This site on the AP4A hydrolase from the unclassified Microgenomates group poses a problem of mixed chemistry. Hydrophobic side chains on its strands and at the end of a helix lie among charged ones, so a binder has to cover greasy surface without stranding a charge. The binder here is a nanobody, numbered sequentially along its chain rather than by an antibody scheme. Every structure and outcome below comes from computer prediction, not from experiment.

Target: MRRVFSAGGAVFKIDRGETLWLIYRAKPSELYPEEIWRLPKGVIDQGESTESAAVREVQEETGVKAEVVKKIVDQRLVFKPRGESEKLFKVVSYFLMRGISEPDNPFSGEETAEVAWRSYKEARQRLSYAGEKKVLDLAAQLV

Starting nanobody: QVQLQESGGGLVQPGGSLRLSCAASGTIHRINLGGWYRQAPGKERELVASIYFSGDKDYAESVEGRFTISRDNVKNTLYLQMNSLKPEDTAMYYCRDIITGSWGQGTQVTVSS

Predicted starting complex, target first:
């Protein structure tokens, strides 16, 4: 069984007194043609701390520079990825993060079709995965 | 814009206590997510304690059990009660409104042996 360790975050900012949360829409693929909205996260590089990975992955996937405030949770998943024959053991470390700066232009990344800042209610409703909704719930209780 | 002013620093002997205060002015916001940081000479600024909207609190390992963060929402003030002080606690202490990213100016704490 393959093992993958990832880090990412629930990133907030304040806009005109309102707390907004960072989500992104993944580019569709043959295996995942449907609309998928996610919290930013990605694989931890060799020799990299989980916090540094979260900061880097948020910036790579959304263009947002963010700082870590607090670790929220480690999510442990065992599943068979689409198009694969073997199960994957995945651990995702999620952090509460504060957005510091954003790109000047609409962000377009290798795996990112769209980036959005949404209220807690809207972000929660739009996120495609129940586990990421739970991370957002925990994050929202802290701000 | 939130403006933050720390007070309560000073010189204290090892084993002593101090209470830091951080008054927030600029009338608009309660400090929902606040923190105390410190910076010793030649070192990076480090988080010491934080208090969340929920009332949950986090502490650096080096101060857990000795320091207590609290918040008075009526006065819009953060506090840091520092007990059993050690020379290693000597630093400039800063409060922060973590939501807005705003910093105070700092208050010096010196623990002399």
């Amino acid at each position: 069984m393959r093992r993958v360790f990832s880090a990412g975050g629930a990133v907030f900012k304040i806009d005109r007194g309102e707390t907004l949360w960072l989500i992104y829409r993944a580019k569709p693929s043959e295996l995942y043609p449907e609309e998928i909205w996610r919290l930013p996260k990605g694989v931890i590089d060799q020799g990299e701390s989980t916090e540094s990975a979260a900061v880097r992955e948020v910036q790579e996937e959304t263009g947002v520079k963010a700082e870590v405030v607090k670790k929220i949770v480690d999510q442990r998943l065992v599943f068979k990825p689409r198009g694969e024959s073997e199960k994957l053991f995945k651990v995702v470390s999620y952090f509460l993060m504060r957005g510091i700066s954003e790109p000047d232009n609409p962000f377009s990344g290798e795996e990112t079709a769209e980036v959005a800042w949404r209220s807690y209610k809207e972000a929660r409703q739009r996120l495609s995965y129940a586990g990421e909704k739970k991370v957002l719930d925990l994050a929202a209780q802290l701000v | 814009q939130v403006q933050l002013q720390e007070s309560g620093g000073g010189l204290v002997q090892p084993g002593g206590s101090l209470r830091l205060s951080c008054a927030a002015s600029g009338t608009i916001h309660r400090i929902n997510l606040g923190g105390w940081y410190r910076q010793a000479p030649g070192k990076e600024r480090e988080l010491v304690a934080s208090i969340y909207f929920s009332g949950d609190k986090d502490y650096a390992e080096s101060v857990e059990g000795r320091f207590t963060i609290s918040r008075d929402n009526v006065k819009n003030t953060l506090y840091l009660q520092m007990n059993s002080l050690k020379p290693e606690d000597t630093a400039m202490y800063y409060c922060r409104d973590i939501i807005t990213g705003s910093w105070g100016q700092g208050t010096q704490v010196t623990v002399s042996s």

At the start, the nanobody's CDR2 lays Y52 against target K70 and L142, while F53 rests on V143 and shares a backbone hydrogen bond with L142. Binder D58 forms a salt bridge with K70. Binder R96 forms another with E67, though it also lies near the like charge of target R98. In CDR3, I98 sits against target V69, and I99 against F12, I14 and V143. Each candidate is made from, and compared with, the best design so far, called the working design.

What happens when Y52R in CDR2 is combined with T100I in CDR3?

Result: The candidate ranks far worse. Binder Y52 loses the ring that lies against target K70 and L142, and T100, which only grazes target R98, loses its hydroxyl. No reliable pose emerges. An arginine beside K70 may be repelled, but the two replacements cannot be judged separately.

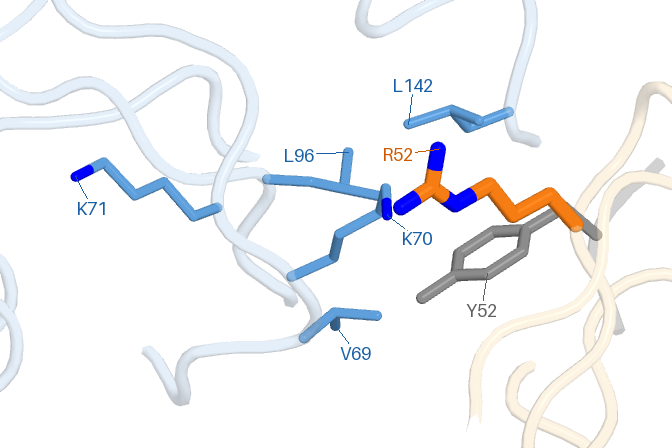
Y52R is laid onto the earlier pose near target K70 and L142, with the old side chain gray, the new one orange and target residues blue. Dashes in these pictures mark polar contacts in a single prediction; the text follows the consensus of the predictions, so the two can differ.

How does D58E, in CDR2, affect the design?

Result: Predicted affinity is far lower. Binder D58 pairs with target K70, and glutamate keeps the charge, yet the model no longer places the nanobody with confidence. The extra methylene may put the carboxylate out of position, which suggests that reach matters as well as charge.

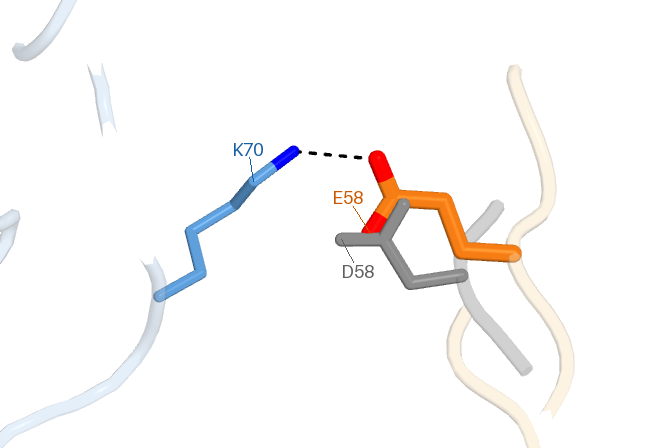
D58E is shown with target K70.

What do L33I in CDR1 and D58N in CDR2 do together?

Result: This is a much poorer predicted binder, with an uncertain pose. Binder L33 only brushes target V69, L96, L142 and V143, and isoleucine shifts its branch point. Asparagine at 58 keeps aspartate's size but cannot form a salt bridge with K70. That loss is a plausible cause, though L33I may contribute.

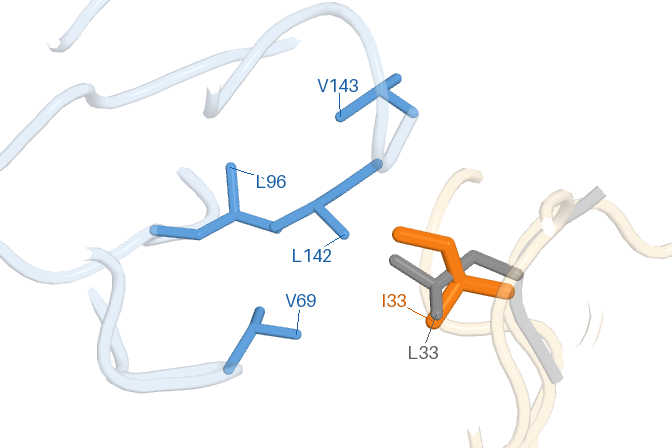
L33I is shown among target V69, L96, L142 and V143.

What follows from G101T in CDR3?

Result: The candidate underperforms badly in silico. Binder G101 hardly meets target R98, so lost contact does little to explain why the pose becomes unreliable. Perhaps the loop needs a backbone shape that glycine adopts easily, or has no room for a side chain.

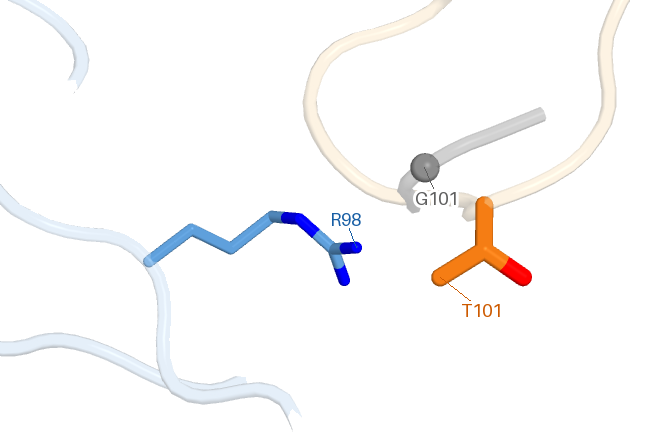
G101T is laid onto the earlier pose beside target R98.

How does the pair L33F and S54R, in CDR1 and CDR2, fare?

Result: It is far inferior by the score. Binder L33 lightly touches the hydrophobic patch around target L142, and S54 skims Q141 and L142. Both become much bulkier, and no trustworthy arrangement is found. Crowding is possible at either position.

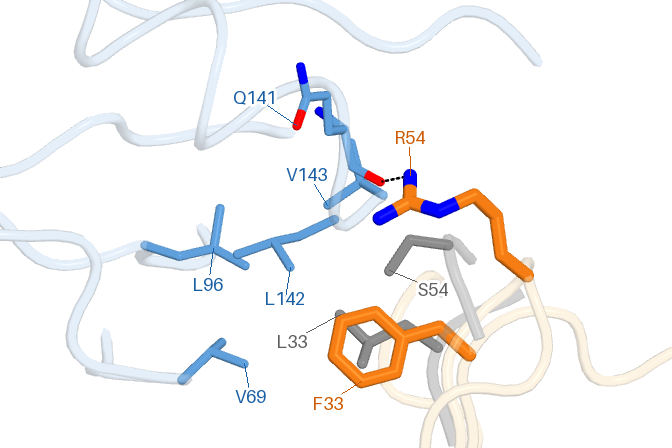
L33F and S54R are shown with target V69, L96, Q141, L142 and V143.

What comes of I98L and I99L, side by side in CDR3?

Result: The candidate ranks better and becomes the working design. Binder L98 makes only light contact with target F12, V69 and R98, whereas isoleucine sat firmly on V69. L99 still covers F12 and I14 but no longer packs against V143. Meanwhile, binder T100 gains a backbone hydrogen bond to target R98. Leucine is just as greasy but branches farther from the backbone, which may let the loop settle differently. Neither replacement can be credited alone.

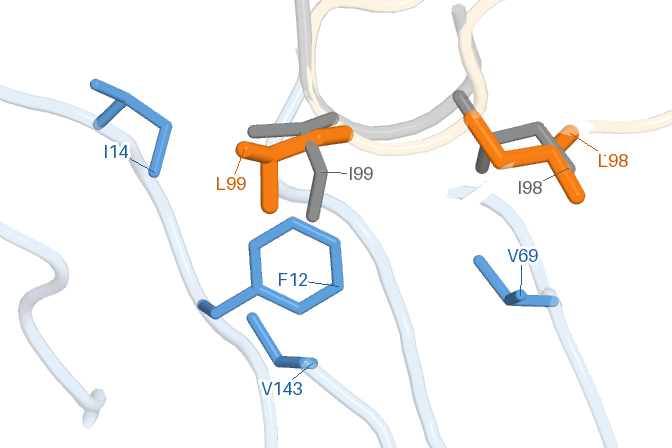
I98L and I99L are shown with target F12, I14, V69 and V143.

What is the effect of Y52E in CDR2?

Result: Predicted affinity is much lower. Glutamate could in principle pair with target K70, but it gives up tyrosine's broad contact with K70 and L142, and the pose becomes doubtful. An opposite charge appears to be no substitute for the ring.

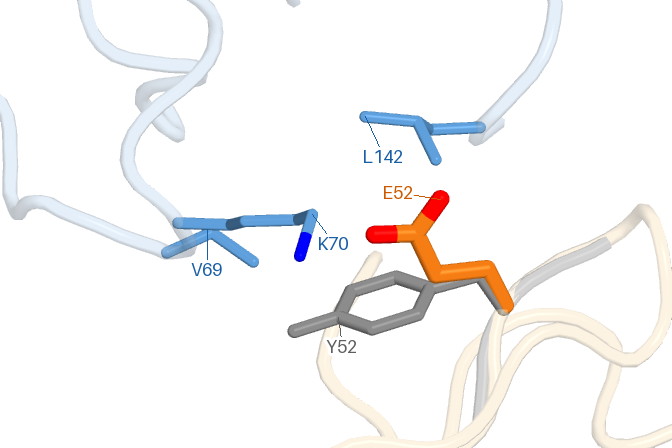
Y52E is laid onto the earlier pose near target V69, K70 and L142.

And how does Y52L behave at the same position?

Result: It ranks far worse than the working design. Leucine is hydrophobic, which ought to suit target L142, but the model cannot settle on a complex. Tyrosine's flat face, length or hydroxyl probably supplies a fit against K70 and L142 that greasiness alone does not.

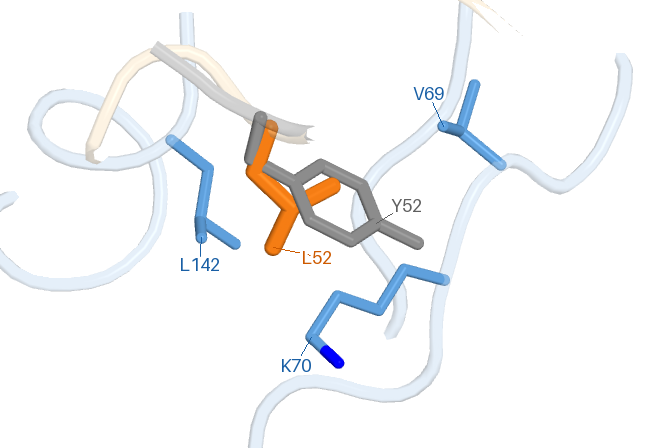
Y52L is laid onto the earlier pose near target V69, K70 and L142.

Where does G101Y, in CDR3, leave the design?

Result: The nanobody becomes a far poorer predicted binder. A large ring replaces a glycine that scarcely reaches target R98, and no dependable pose remains. Threonine and tyrosine differ greatly yet share this outcome, pointing to a need for glycine's small size or backbone freedom.

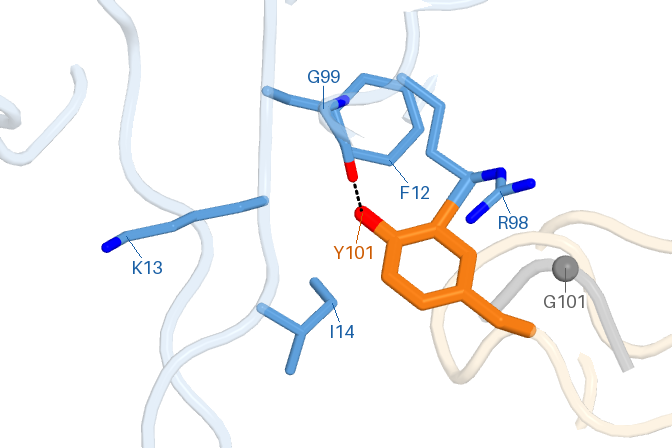
G101Y is shown near target F12, I14 and R98.

What happens with two valines, Y52V in CDR2 and T100V in CDR3?

Result: The pair underperforms by a wide margin in silico, and its placement is uncertain. Valine at 52 is much smaller than the ring lying on target K70 and L142. Valine at 100 keeps threonine's shape and could in principle preserve a backbone hydrogen bond to target R98. The single replacements at 52 make Y52V the likelier cause, without clearing T100V.

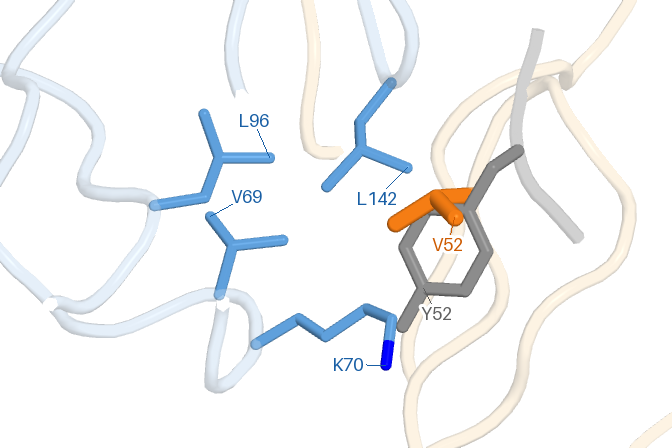
Y52V is shown with target V69, K70, L96 and L142.

How do the CDR2 neighbours Y52K and F53L fare together?

Result: They are far inferior by the score. Lysine at 52 brings a positive charge toward target K70, while leucine at 53 removes the ring resting on V143. The backbone hydrogen bond to L142 does not strictly require phenylalanine, but there is no credible pose in which to check it. The share due to F53L is unknown.

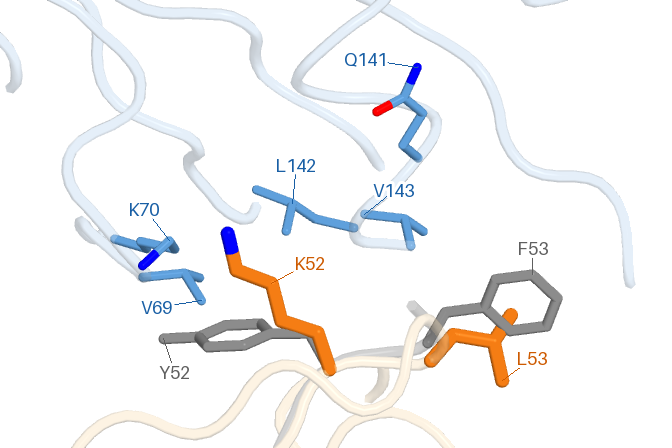
Y52K and F53L are laid onto the earlier pose near target K70, L142 and V143.

What does N32R do in CDR1?

Result: Predicted affinity is higher, and the replacement joins the working design. Binder N32 has no consistent contact with the target, whereas R32 hydrogen-bonds to the backbone of V143. Binder L33 now packs against V143 too. Arginine's length and its hydrogen-bond donors seem well suited to reaching this last residue of the target chain.

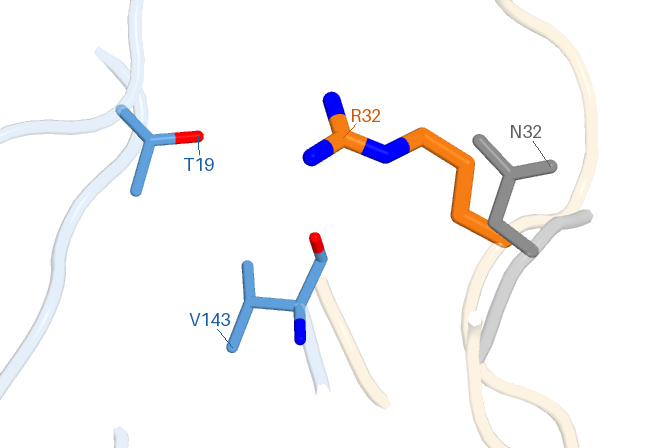
N32R is shown with target T19 and V143.

What follows when CDR3 takes both L99V and G101R?

Result: The candidate ranks far worse, with no convincing pose. Valine shortens the side chain covering target F12 and I14, and arginine adds bulk and positive charge near target R98. The other replacements of binder G101 suggest that G101R could suffice for the drop, so valine's own effect stays open.

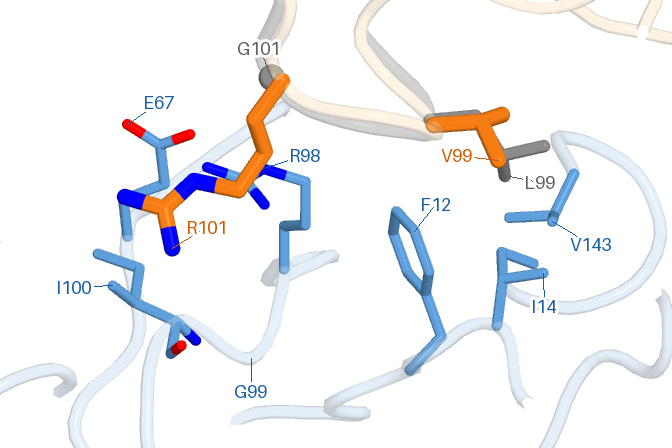
L99V and G101R are shown near target F12, I14, E67 and R98.

How does L98K, in CDR3, compare?

Result: It is a much poorer predicted binder. Lysine keeps leucine's faint contacts with target F12, V69 and R98. Binder L99 regains its packing on V143, while L33 loses its own. These small shifts do not readily explain so large a drop. A positive charge may be costly beside hydrophobic residues and the target's arginine.

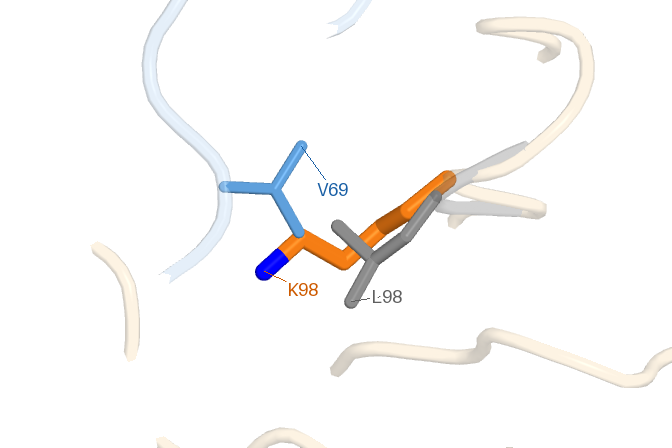
L98K is shown with target V69.

What comes of L99Q in the same loop?

Result: It underperforms severely in silico. Binder L99 lies on target F12 and I14, and with glutamine the model loses confidence in the complex. The two side chains are broadly similar in size, so the likely difficulty is a polar amide facing a patch that offers it few hydrogen bonds.

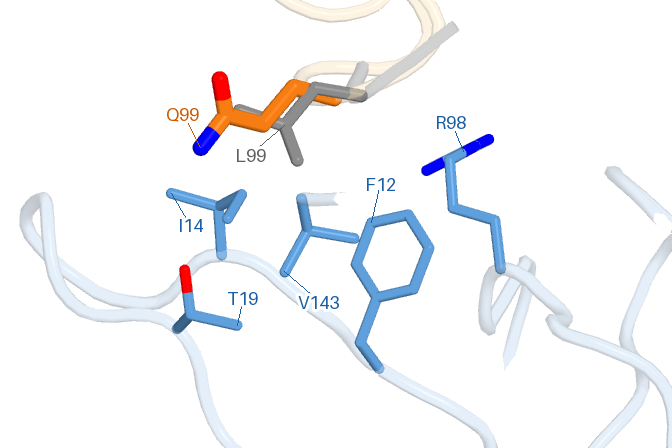
L99Q is shown near target F12, I14 and V143.

What is the effect of R32K in CDR1?

Result: The candidate is inferior by the score. Lysine keeps the positive charge but only grazes target V143, and the hydrogen bond to its backbone is gone. Arginine's advantage therefore seems to come from the reach and geometry of its guanidinium group rather than from charge alone.

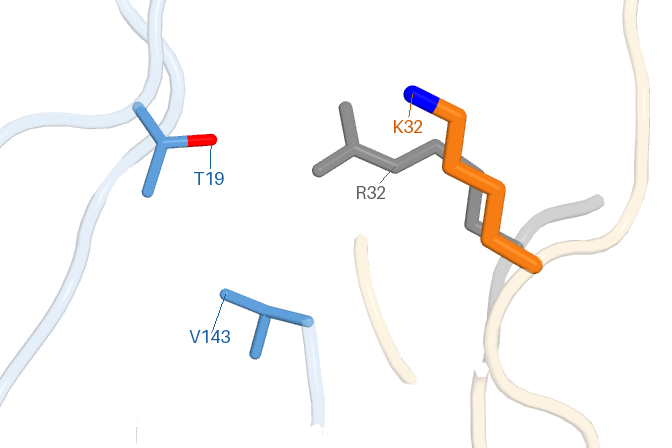
R32K is shown with target T19 and V143.

How does S54N, in CDR2, fare?

Result: It outperforms the working design in silico and is carried forward. Binder S54 only skims target Q141 and L142, whereas N54 packs against Q141. A slightly larger, neutral polar side chain plausibly fills the space beside this glutamine at the end of the helix.

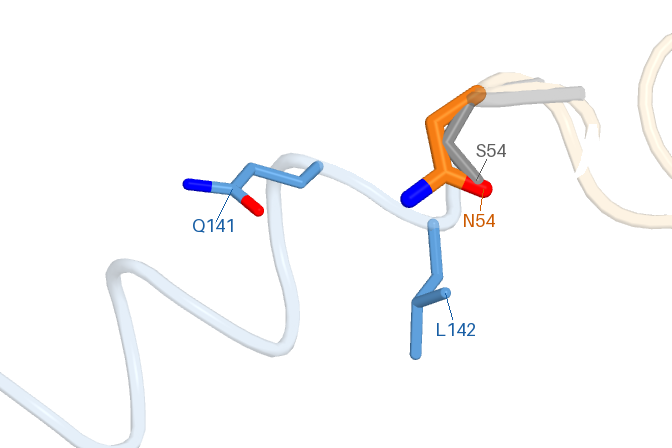
S54N is shown with target Q141 and L142.

The best design overall carries N32R, S54N, I98L and I99L. It ranks far better than the starting nanobody, and its interface is predicted with confidence.

Final nanobody: QVQLQESGGGLVQPGGSLRLSCAASGTIHRIRLGGWYRQAPGKERELVASIYFNGDKDYAESVEGRFTISRDNVKNTLYLQMNSLKPEDTAMYYCRDLLTGSWGQGTQVTVSS

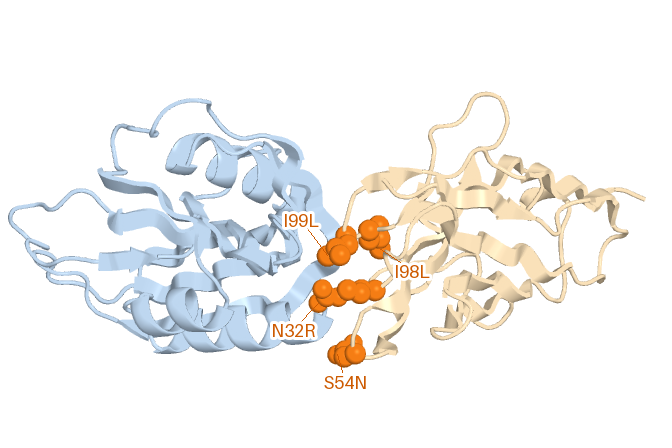
The whole final complex is shown with the target pale blue, the binder pale orange and the side chains that differ from the start as orange spheres.

For this target, the predictions favor tyrosine at binder position 52, lying against K70 and L142, and aspartate at 58, pairing with K70. Around the end of the target chain, they favor arginine at 32 to reach the backbone of V143 and asparagine at 54 to meet Q141. Binder L33 and F53 also rest on V143, with F53 adding a backbone hydrogen bond to L142, although neither is varied alone. The salt bridge from binder R96 to target E67 persists but is untested.

In CDR3, the predictions favor leucines at 98 and 99 as a pair, with L99 covering target F12 and I14 and T100 making a backbone hydrogen bond to target R98. Position 101 is best left as glycine. They argue against removing the ring at 52, lengthening the acid at 58, adding a side chain at 101, or putting positive charge at 98 or a polar amide at 99. At both 32 and 58, keeping the charge while changing the shape lowers predicted affinity.